A Minibinder for the Chi Subunit of DNA Polymerase III

The surface that this binder covers on DNA polymerase III subunit chi consists mostly of loop residues, bordered by helices. It mixes acidic side chains with aromatic rings and prolines. All structures and outcomes described here are computed, and none rests on measurement.

Target sequence: MTRIDFHLNVSDHLLYTCRLIRKAYGSGLKIVCYSTRPEVLENLDKLLWTFSEEDFLPHVLSGHPGVADTPIVLTDKADDISHYDLLINLDEQWPPFFARFERLVEIVGTDESNKALARQRYKFYKERGYPLNTFDRATA

Starting binder, 72 residues: MSEEERRFEEALKEIEELFRLAEEGKISLREVLLMFREIAETVKNGRFYAELQEIFREYLEEYVRRRRRAAQ

Folding the sequences together gives this model.
């Protein structure tokens, strides 16, 4: 059953996501990042190329011909997913395919509208009996 | 060899040149990364693209390791 971690009070969610990907990739995990908002995926792609000059993280956007062979995938859909270690949700809605993954990380910002939508996702997972943990990242 | 194979082999030579220029202090590591991104986008075969990224990562790790060792 998917283990779900909420990372709360994240002030720079894209940079935080880059660091999380680096840590997970360094431990041998393969990662999928989800958003329905194309600008979120485009900005994450740009940051992953340059956020740390000494750490290259092999990644592609969904639809790329290399997607089946790449350990880090940025996607708005289920079509190209070939690994299920870790899902990172950057969207305001739960990923419809989340239950296929071993782990899901939810990134929650600091503004009230983002928090309100995250509370709805938390309730959704809790009502369905998923294991939930929360982590306050206000000092990250 | 196929056109895709030729482009992949050319891309490998271009990566080697990027790191040679960085070793000589002619370009920064940020420039290496951004120039690699442009090179990689010219490799259209999906398996070659993924392999190129893994090879680049290995070159980068070795470059960083050598620089850290030299700084000690």
């Amino acid at each position: 059953m998917t283990r779900i971690d909420f990372h709360l009070n994240v002030s720079d969610h894209l940079l935080y996501t880059c660091r999380l990907i680096r840590k997970a990739y360094g431990s041998g995990l393969k990662i999928v990042c989800y958003s329905t908002r194309p600008e979120v995926l485009e900005n994450l792609d740009k940051l992953l190329w340059t956020f740390s000059e000494e750490d290259f993280l092999p990644h592609v956007l969904s639809g790329h011909p290399g997607v089946a062979d790449t350990p880090i995938v940025l996607t708005d859909k289920a079509d190209d997913i070939s690994h299920y270690d870790l899902l990172i949700n950057l969207d305001e809605q739960w990923p419809p395919f989340f239950a296929r993954f071993e782990r899901l990380v939810e990134i929650v910002g600091t503004d009230e509208s983002n928090k309100a939508l995250a509370r709805q996702r938390y309730k959704f997972y809790k009502e369905r009996g998923y294991p939930l943990n929360t982590f306050d990242r206000a000092t990250a | 060899m196929s056109e895709e194979e030729r482009r992949f082999e050319e891309a490998l030579k271009e990566i080697e040149e990027l790191f040679r220029l960085a070793e000589e202090g002619k370009i920064s590591l940020r420039e290496v990364l951004l120039m690699f991104r442009e090179i990689a986008e010219t490799v259209k075969n999906g398996r070659f693209y993924a392999e190129l990224q893994e090879i680049f990562r290995e070159y980068l790790e070795e470059y960083v390791r050598r620089r850290r060792r030299a700084a000690q």

The binder lays its second helix against target Trp49, Thr50, Glu53 and Phe56. Its third helix runs from target Val60, His64 and Asp69, past Pro58, Tyr25 and Phe56, to Glu54. Each variant is made from, and compared with, the best design so far, called the parent.

1. The arginine 47 to lysine variant's predicted affinity stays about level with the parent's. In the third helix, arginine only grazes target Asp69, whereas lysine forms a salt bridge with it. The cost of stripping water from both charges may offset their attraction. The parent is retained.

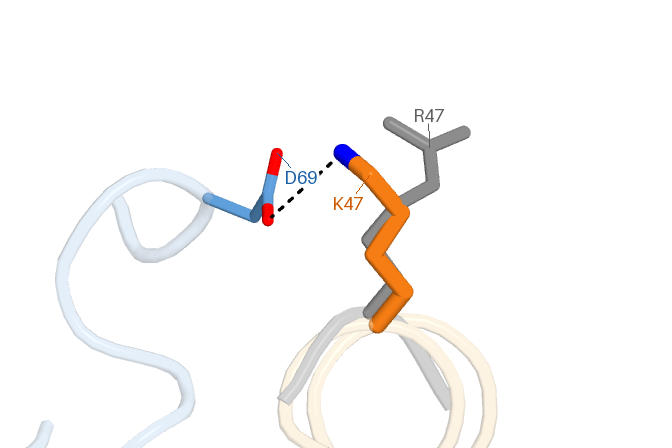
Arginine 47 to lysine beside target Asp69, with the old side chain gray, the new one orange and the target residue blue. The close-ups each come from a single predicted structure, whose polar contacts are dashed; only those that persist from model to model count as bonds in the text.

2. Changing tyrosine 49 to methionine sharply reduces predicted binding. This third-helix tyrosine rests against target Val60 and His64, while methionine reaches only His64. Binder Gln53 gains a hydrogen bond to the backbone of target His59, and binder Arg30 leaves target Thr50. A flexible chain seems a poor substitute for the broad ring, and tyrosine stays.

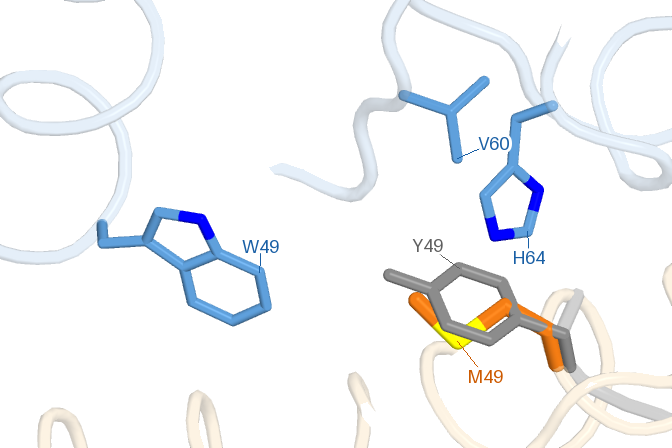
Tyrosine 49 to methionine, with target Trp49, Val60 and His64.

3. Arginine 57 to lysine registers as essentially no change in predicted binding. From the third helix, both side chains hydrogen-bond to target Tyr25 and lie against Tyr25 and Phe56. Lysine gives up target Pro58, apparently at little cost, and is not adopted.

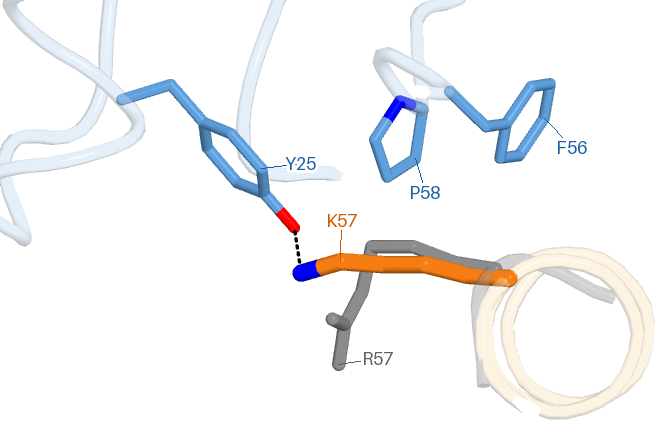
Arginine 57 to lysine, with target Tyr25, Phe56 and Pro58.

4. With glutamate 3 to arginine, the modelled association seems to hold. Neither residue makes a lasting contact with the target from the first helix, which probably explains why charge reversal is tolerated. The parent stands.

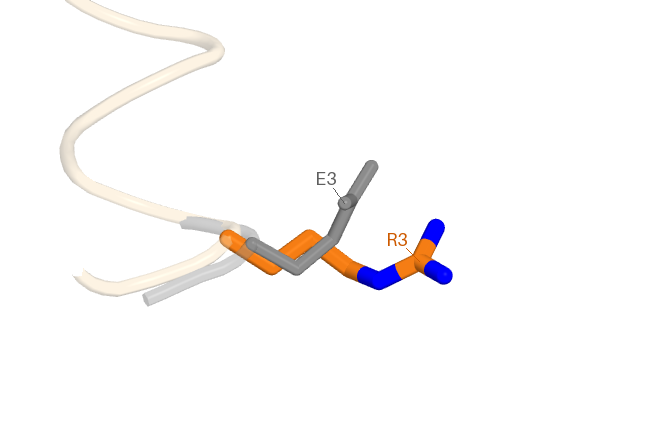
Glutamate 3 to arginine, with no target residue near enough to draw.

5. The leucine 33 to valine variant's predicted affinity rises above the parent's. This second-helix position exchanges contact with target Glu53 for contact with Trp49, and binder Gln53 gains a hydrogen bond to the backbone of target His59. An indole ring is plausibly a better partner than glutamate for a nonpolar side chain. This variant becomes the parent.

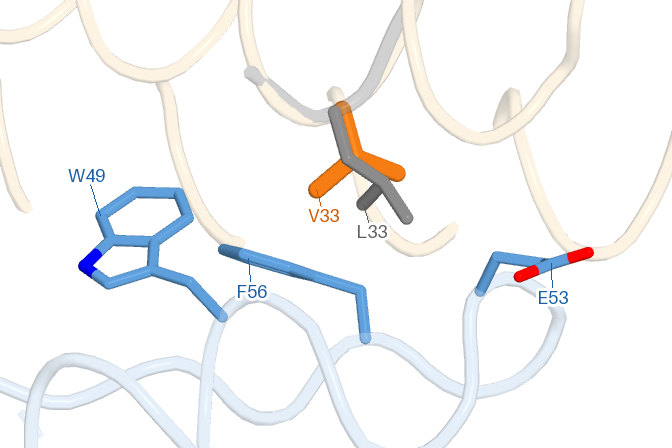
Leucine 33 to valine, with target Trp49, Glu53 and Phe56.

6. What valine 33 to lysine and glutamate 54 to phenylalanine do together is strengthen predicted binding. Where valine leaned on target Trp49, lysine hydrogen-bonds to the backbone of target Trp49, Ser52 and Asp55, as suits an ammonium group able to serve several carbonyl oxygens. In the third helix, position 54 trades a hydrogen bond to target Tyr25 for contact with the rings of Pro58 and Pro71. Binder Arg57 gains a salt bridge to target Asp55 and now hydrogen-bonds to the backbone of target Phe56 instead of packing against that residue. Binder Leu60 also reaches target Asp55. Neither replacement can be credited alone, and both pass into the new parent.

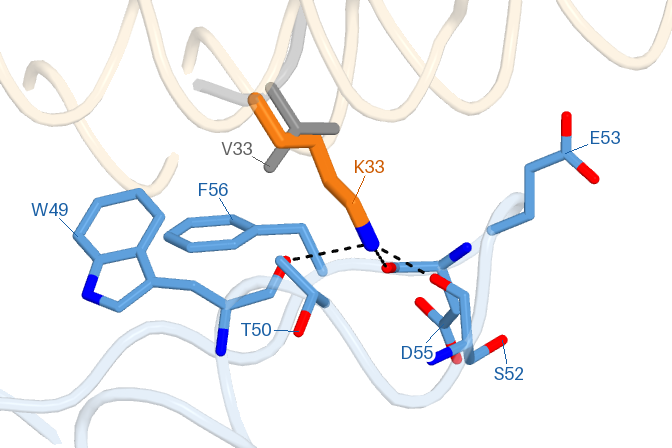
Valine 33 to lysine, with target residues including Trp49, Ser52 and Asp55.

7. Arginine 47 to lysine, tried on this parent, amounts to no clear change in computed binding. A glancing contact with target Asp69 again becomes a salt bridge, suggesting that this ion pair is worth little in either background. Arginine remains.

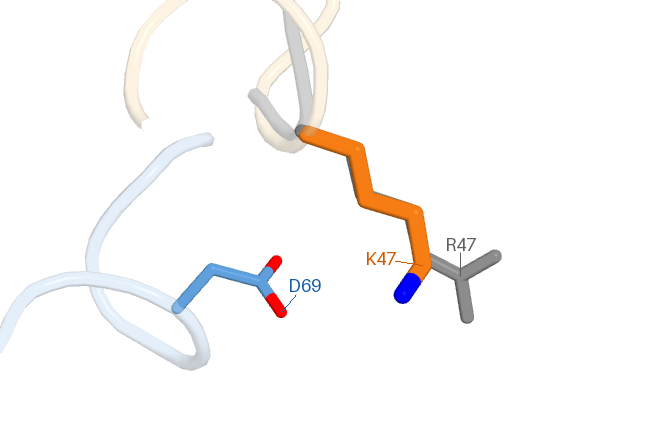
Arginine 47 to lysine, next to target Asp69.

8. With arginine 37 to methionine, the modelled association deteriorates. Both second-helix side chains lie against target Trp49, but only arginine also forms a salt bridge with target Asp45. Because the packing survives, the lost charge pair is the likely cause. Arginine is kept.

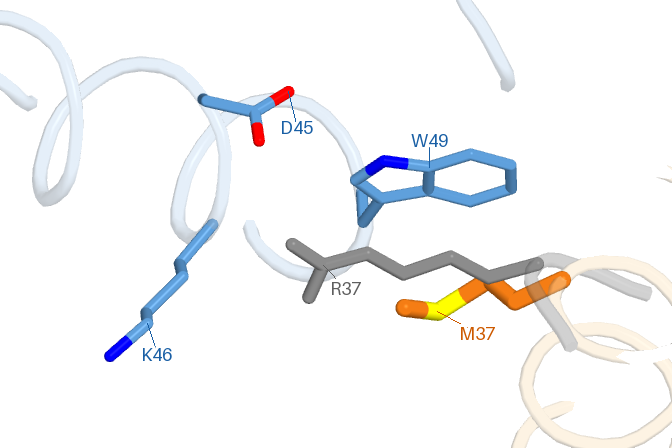
Arginine 37 to methionine, with target Asp45, Lys46 and Trp49.

9. The arginine 65 to lysine variant's affinity is expected to stay near the parent's. The replacement preserves the charge at a third-helix position where neither side chain steadily engages the target. It is not carried forward.

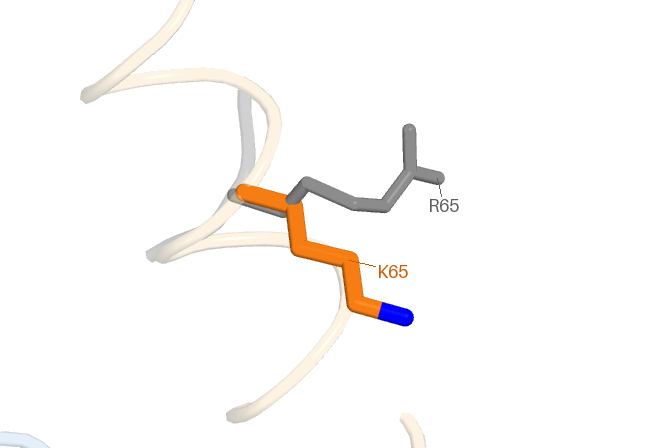
Arginine 65 to lysine, with no target residue within drawing range.

10. What tyrosine 49 to aspartate does is greatly weaken predicted binding. Like methionine, aspartate keeps target His64 and loses Val60, and binder Phe54 also slips off target Pro58. A short, charged side chain is presumably ill suited to covering a valine. The parent is unchanged.

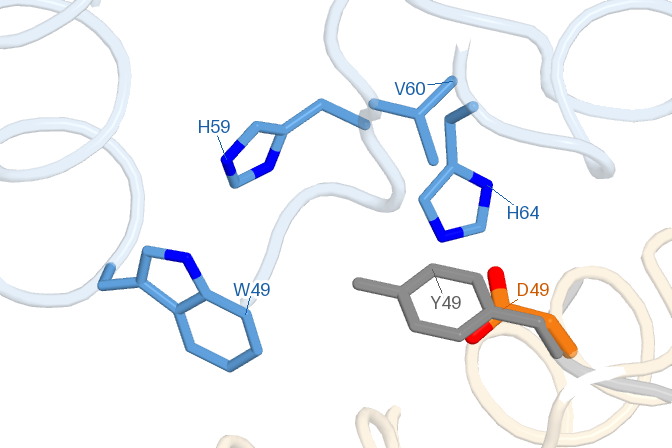
Tyrosine 49 to aspartate, with target Trp49, His59, Val60 and His64.

11. Phenylalanine 54 to methionine comes out about even with the parent in predicted binding. Methionine covers the same target prolines, Pro58 and Pro71, so an aromatic ring appears unnecessary here. Phenylalanine stays in place.

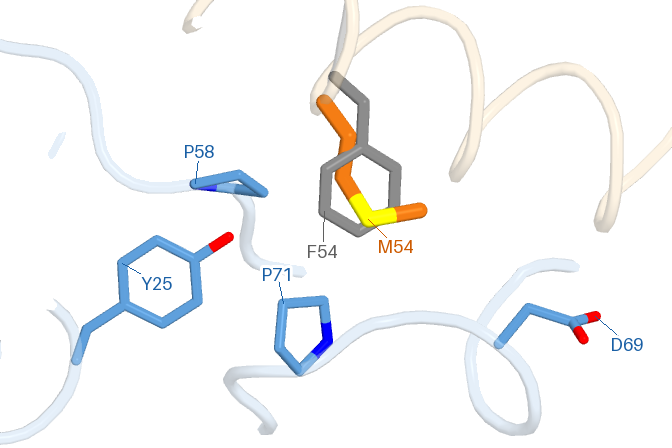
Phenylalanine 54 to methionine, with target Tyr25, Pro58, Asp69 and Pro71.

12. With phenylalanine 54 to arginine, the computed association seems to hold. Arginine abandons both target prolines and merely brushes target Asp69, so the proline contacts look dispensable. This hints that binder Lys33 mattered more in variant 6, although removing the binder's glutamate may also have helped. The parent is retained.

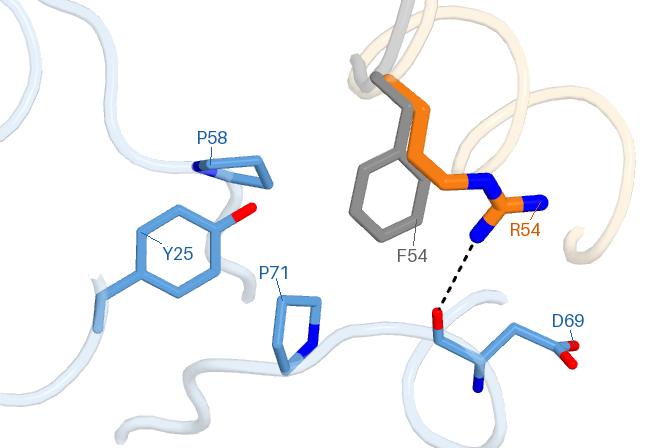
Phenylalanine 54 to arginine, with target Tyr25, Pro58, Asp69 and Pro71.

13. The tyrosine 49 to glutamate variant's predicted affinity sinks far below the parent's. Glutamate touches target His64 and adds a hydrogen bond to it, but misses Val60. Methionine, aspartate and glutamate all share that loss, which suggests that a ring spanning both target residues is what counts. Tyrosine remains.

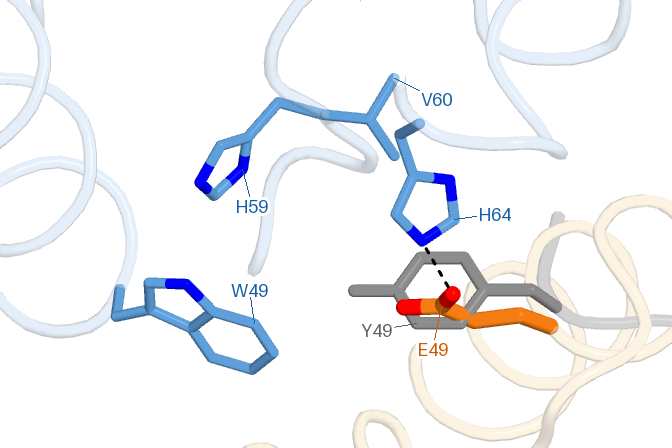
Tyrosine 49 to glutamate, with target Trp49, His59, Val60 and His64.

14. The joint effect of glutamate 41 to tyrosine and leucine 60 to arginine is a steep fall in predicted binding. In the parent, second-helix Glu41 has no stable target contact, while third-helix Leu60 nestles against target Glu54, Asp55 and Phe56. The variant cannot be placed reliably on the target, so its contacts are unknown. Disrupted packing at position 60 is a reasonable guess, but the two effects cannot be separated. Both replacements are dropped.

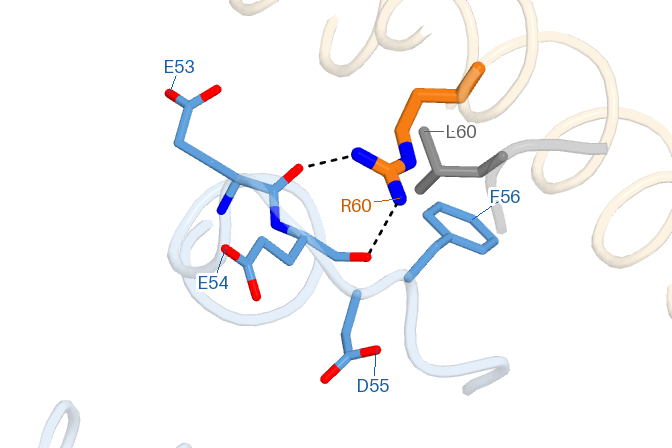
Leucine 60 to arginine, with target Glu53, Glu54, Asp55 and Phe56.

15. Valine 64 to arginine marks a regression from the parent in predicted binding. In the third helix, arginine keeps valine's contact with target Glu54, hydrogen-bonds to its backbone and forms a salt bridge with target Asp55. However, binder Arg68 loses its salt bridge to target Glu54, and binder Leu29 parts from target Glu53. The new interactions may displace more valuable ones, and valine is kept.

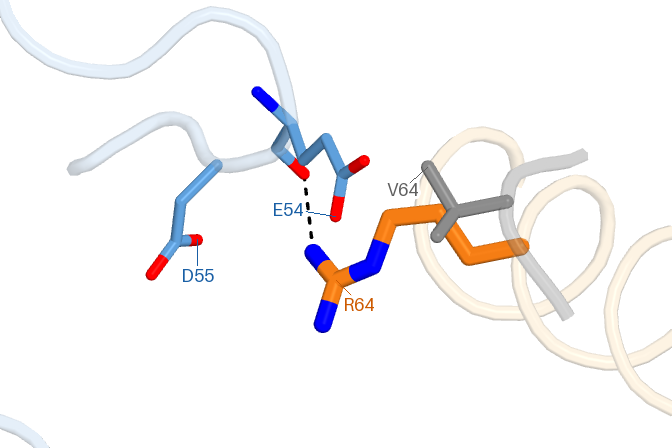
Valine 64 to arginine, with target Glu54 and Asp55.

16. With leucine 34 to lysine, the modelled association improves. This second-helix leucine only skims target Thr50, and lysine finds no steady partner, so the contacts do not explain the gain. An exposed positive charge may simply suit an acidic neighborhood. The variant becomes the parent.

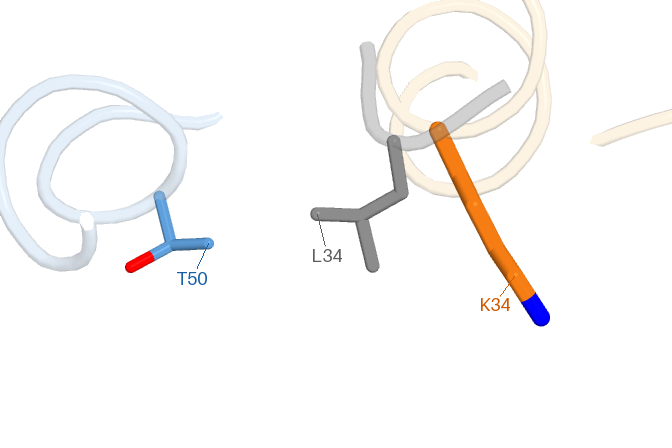
Leucine 34 to lysine, near target Thr50.

17. The glutamine 53 to tyrosine variant's predicted affinity falls far below the parent's. From the third helix, glutamine lies against target Phe56 and Pro58 and hydrogen-bonds to the backbone of His59. Tyrosine keeps the packing and adds target Trp49, but forfeits the hydrogen bond. Binder Glu61 also ceases to crowd the like charge of target Asp55. The lost bond, or the ring's bulk, presumably outweighs these gains, and glutamine stays.

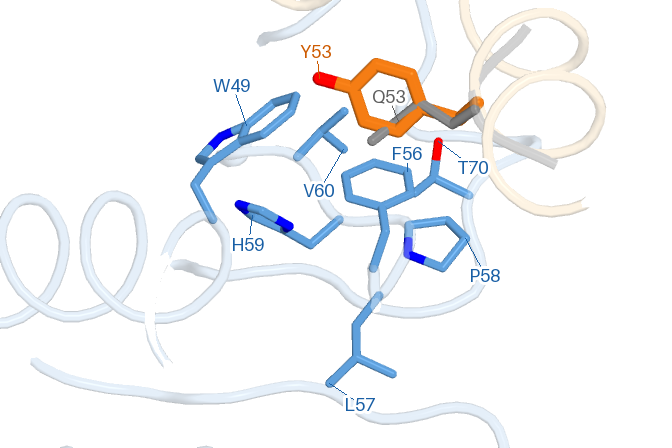
Glutamine 53 to tyrosine, with target residues including Trp49, Phe56, Pro58 and His59.

The best design overall is variant 16, which differs from the start in carrying Lys33, Lys34 and Phe54. It is predicted to bind far better than the starting design, and its interface is modelled with confidence.

Final sequence: MSEEERRFEEALKEIEELFRLAEEGKISLREVKKMFREIAETVKNGRFYAELQFIFREYLEEYVRRRRRAAQ

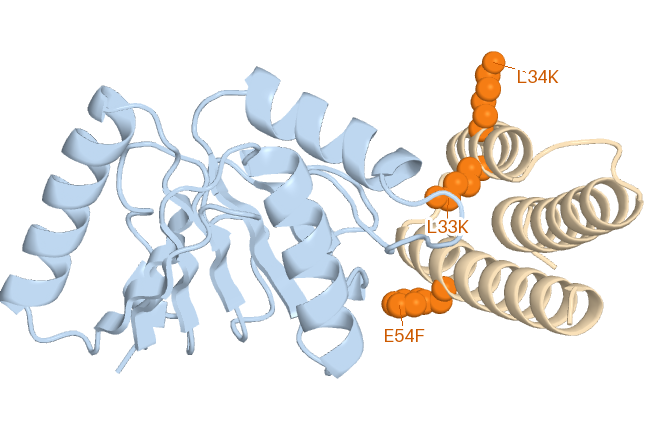
The final complex, with the target pale blue, the binder pale orange and the side chains that differ from the start as orange spheres.

The predictions favor a binder that combines close packing with hydrogen bonds to the target's backbone. On the third helix, they call for Tyr49 across target Val60 and His64, and Gln53 at the backbone of target His59. On the second, they favor Arg37 paired with target Asp45, lysine over leucine at position 34, and probably Lys33 among the target's backbone carbonyls. Binder positions 3, 47, 54, 57 and 65 tolerate the replacements tried.

They disfavor methionine or an acid at binder position 49, tyrosine at 53 and loss of the charge at 37. Positive charge is not welcome everywhere on this acidic surface: valine is preferred to arginine at binder position 64, and leucine remains the safer choice at 60, although that position is changed only in a pair.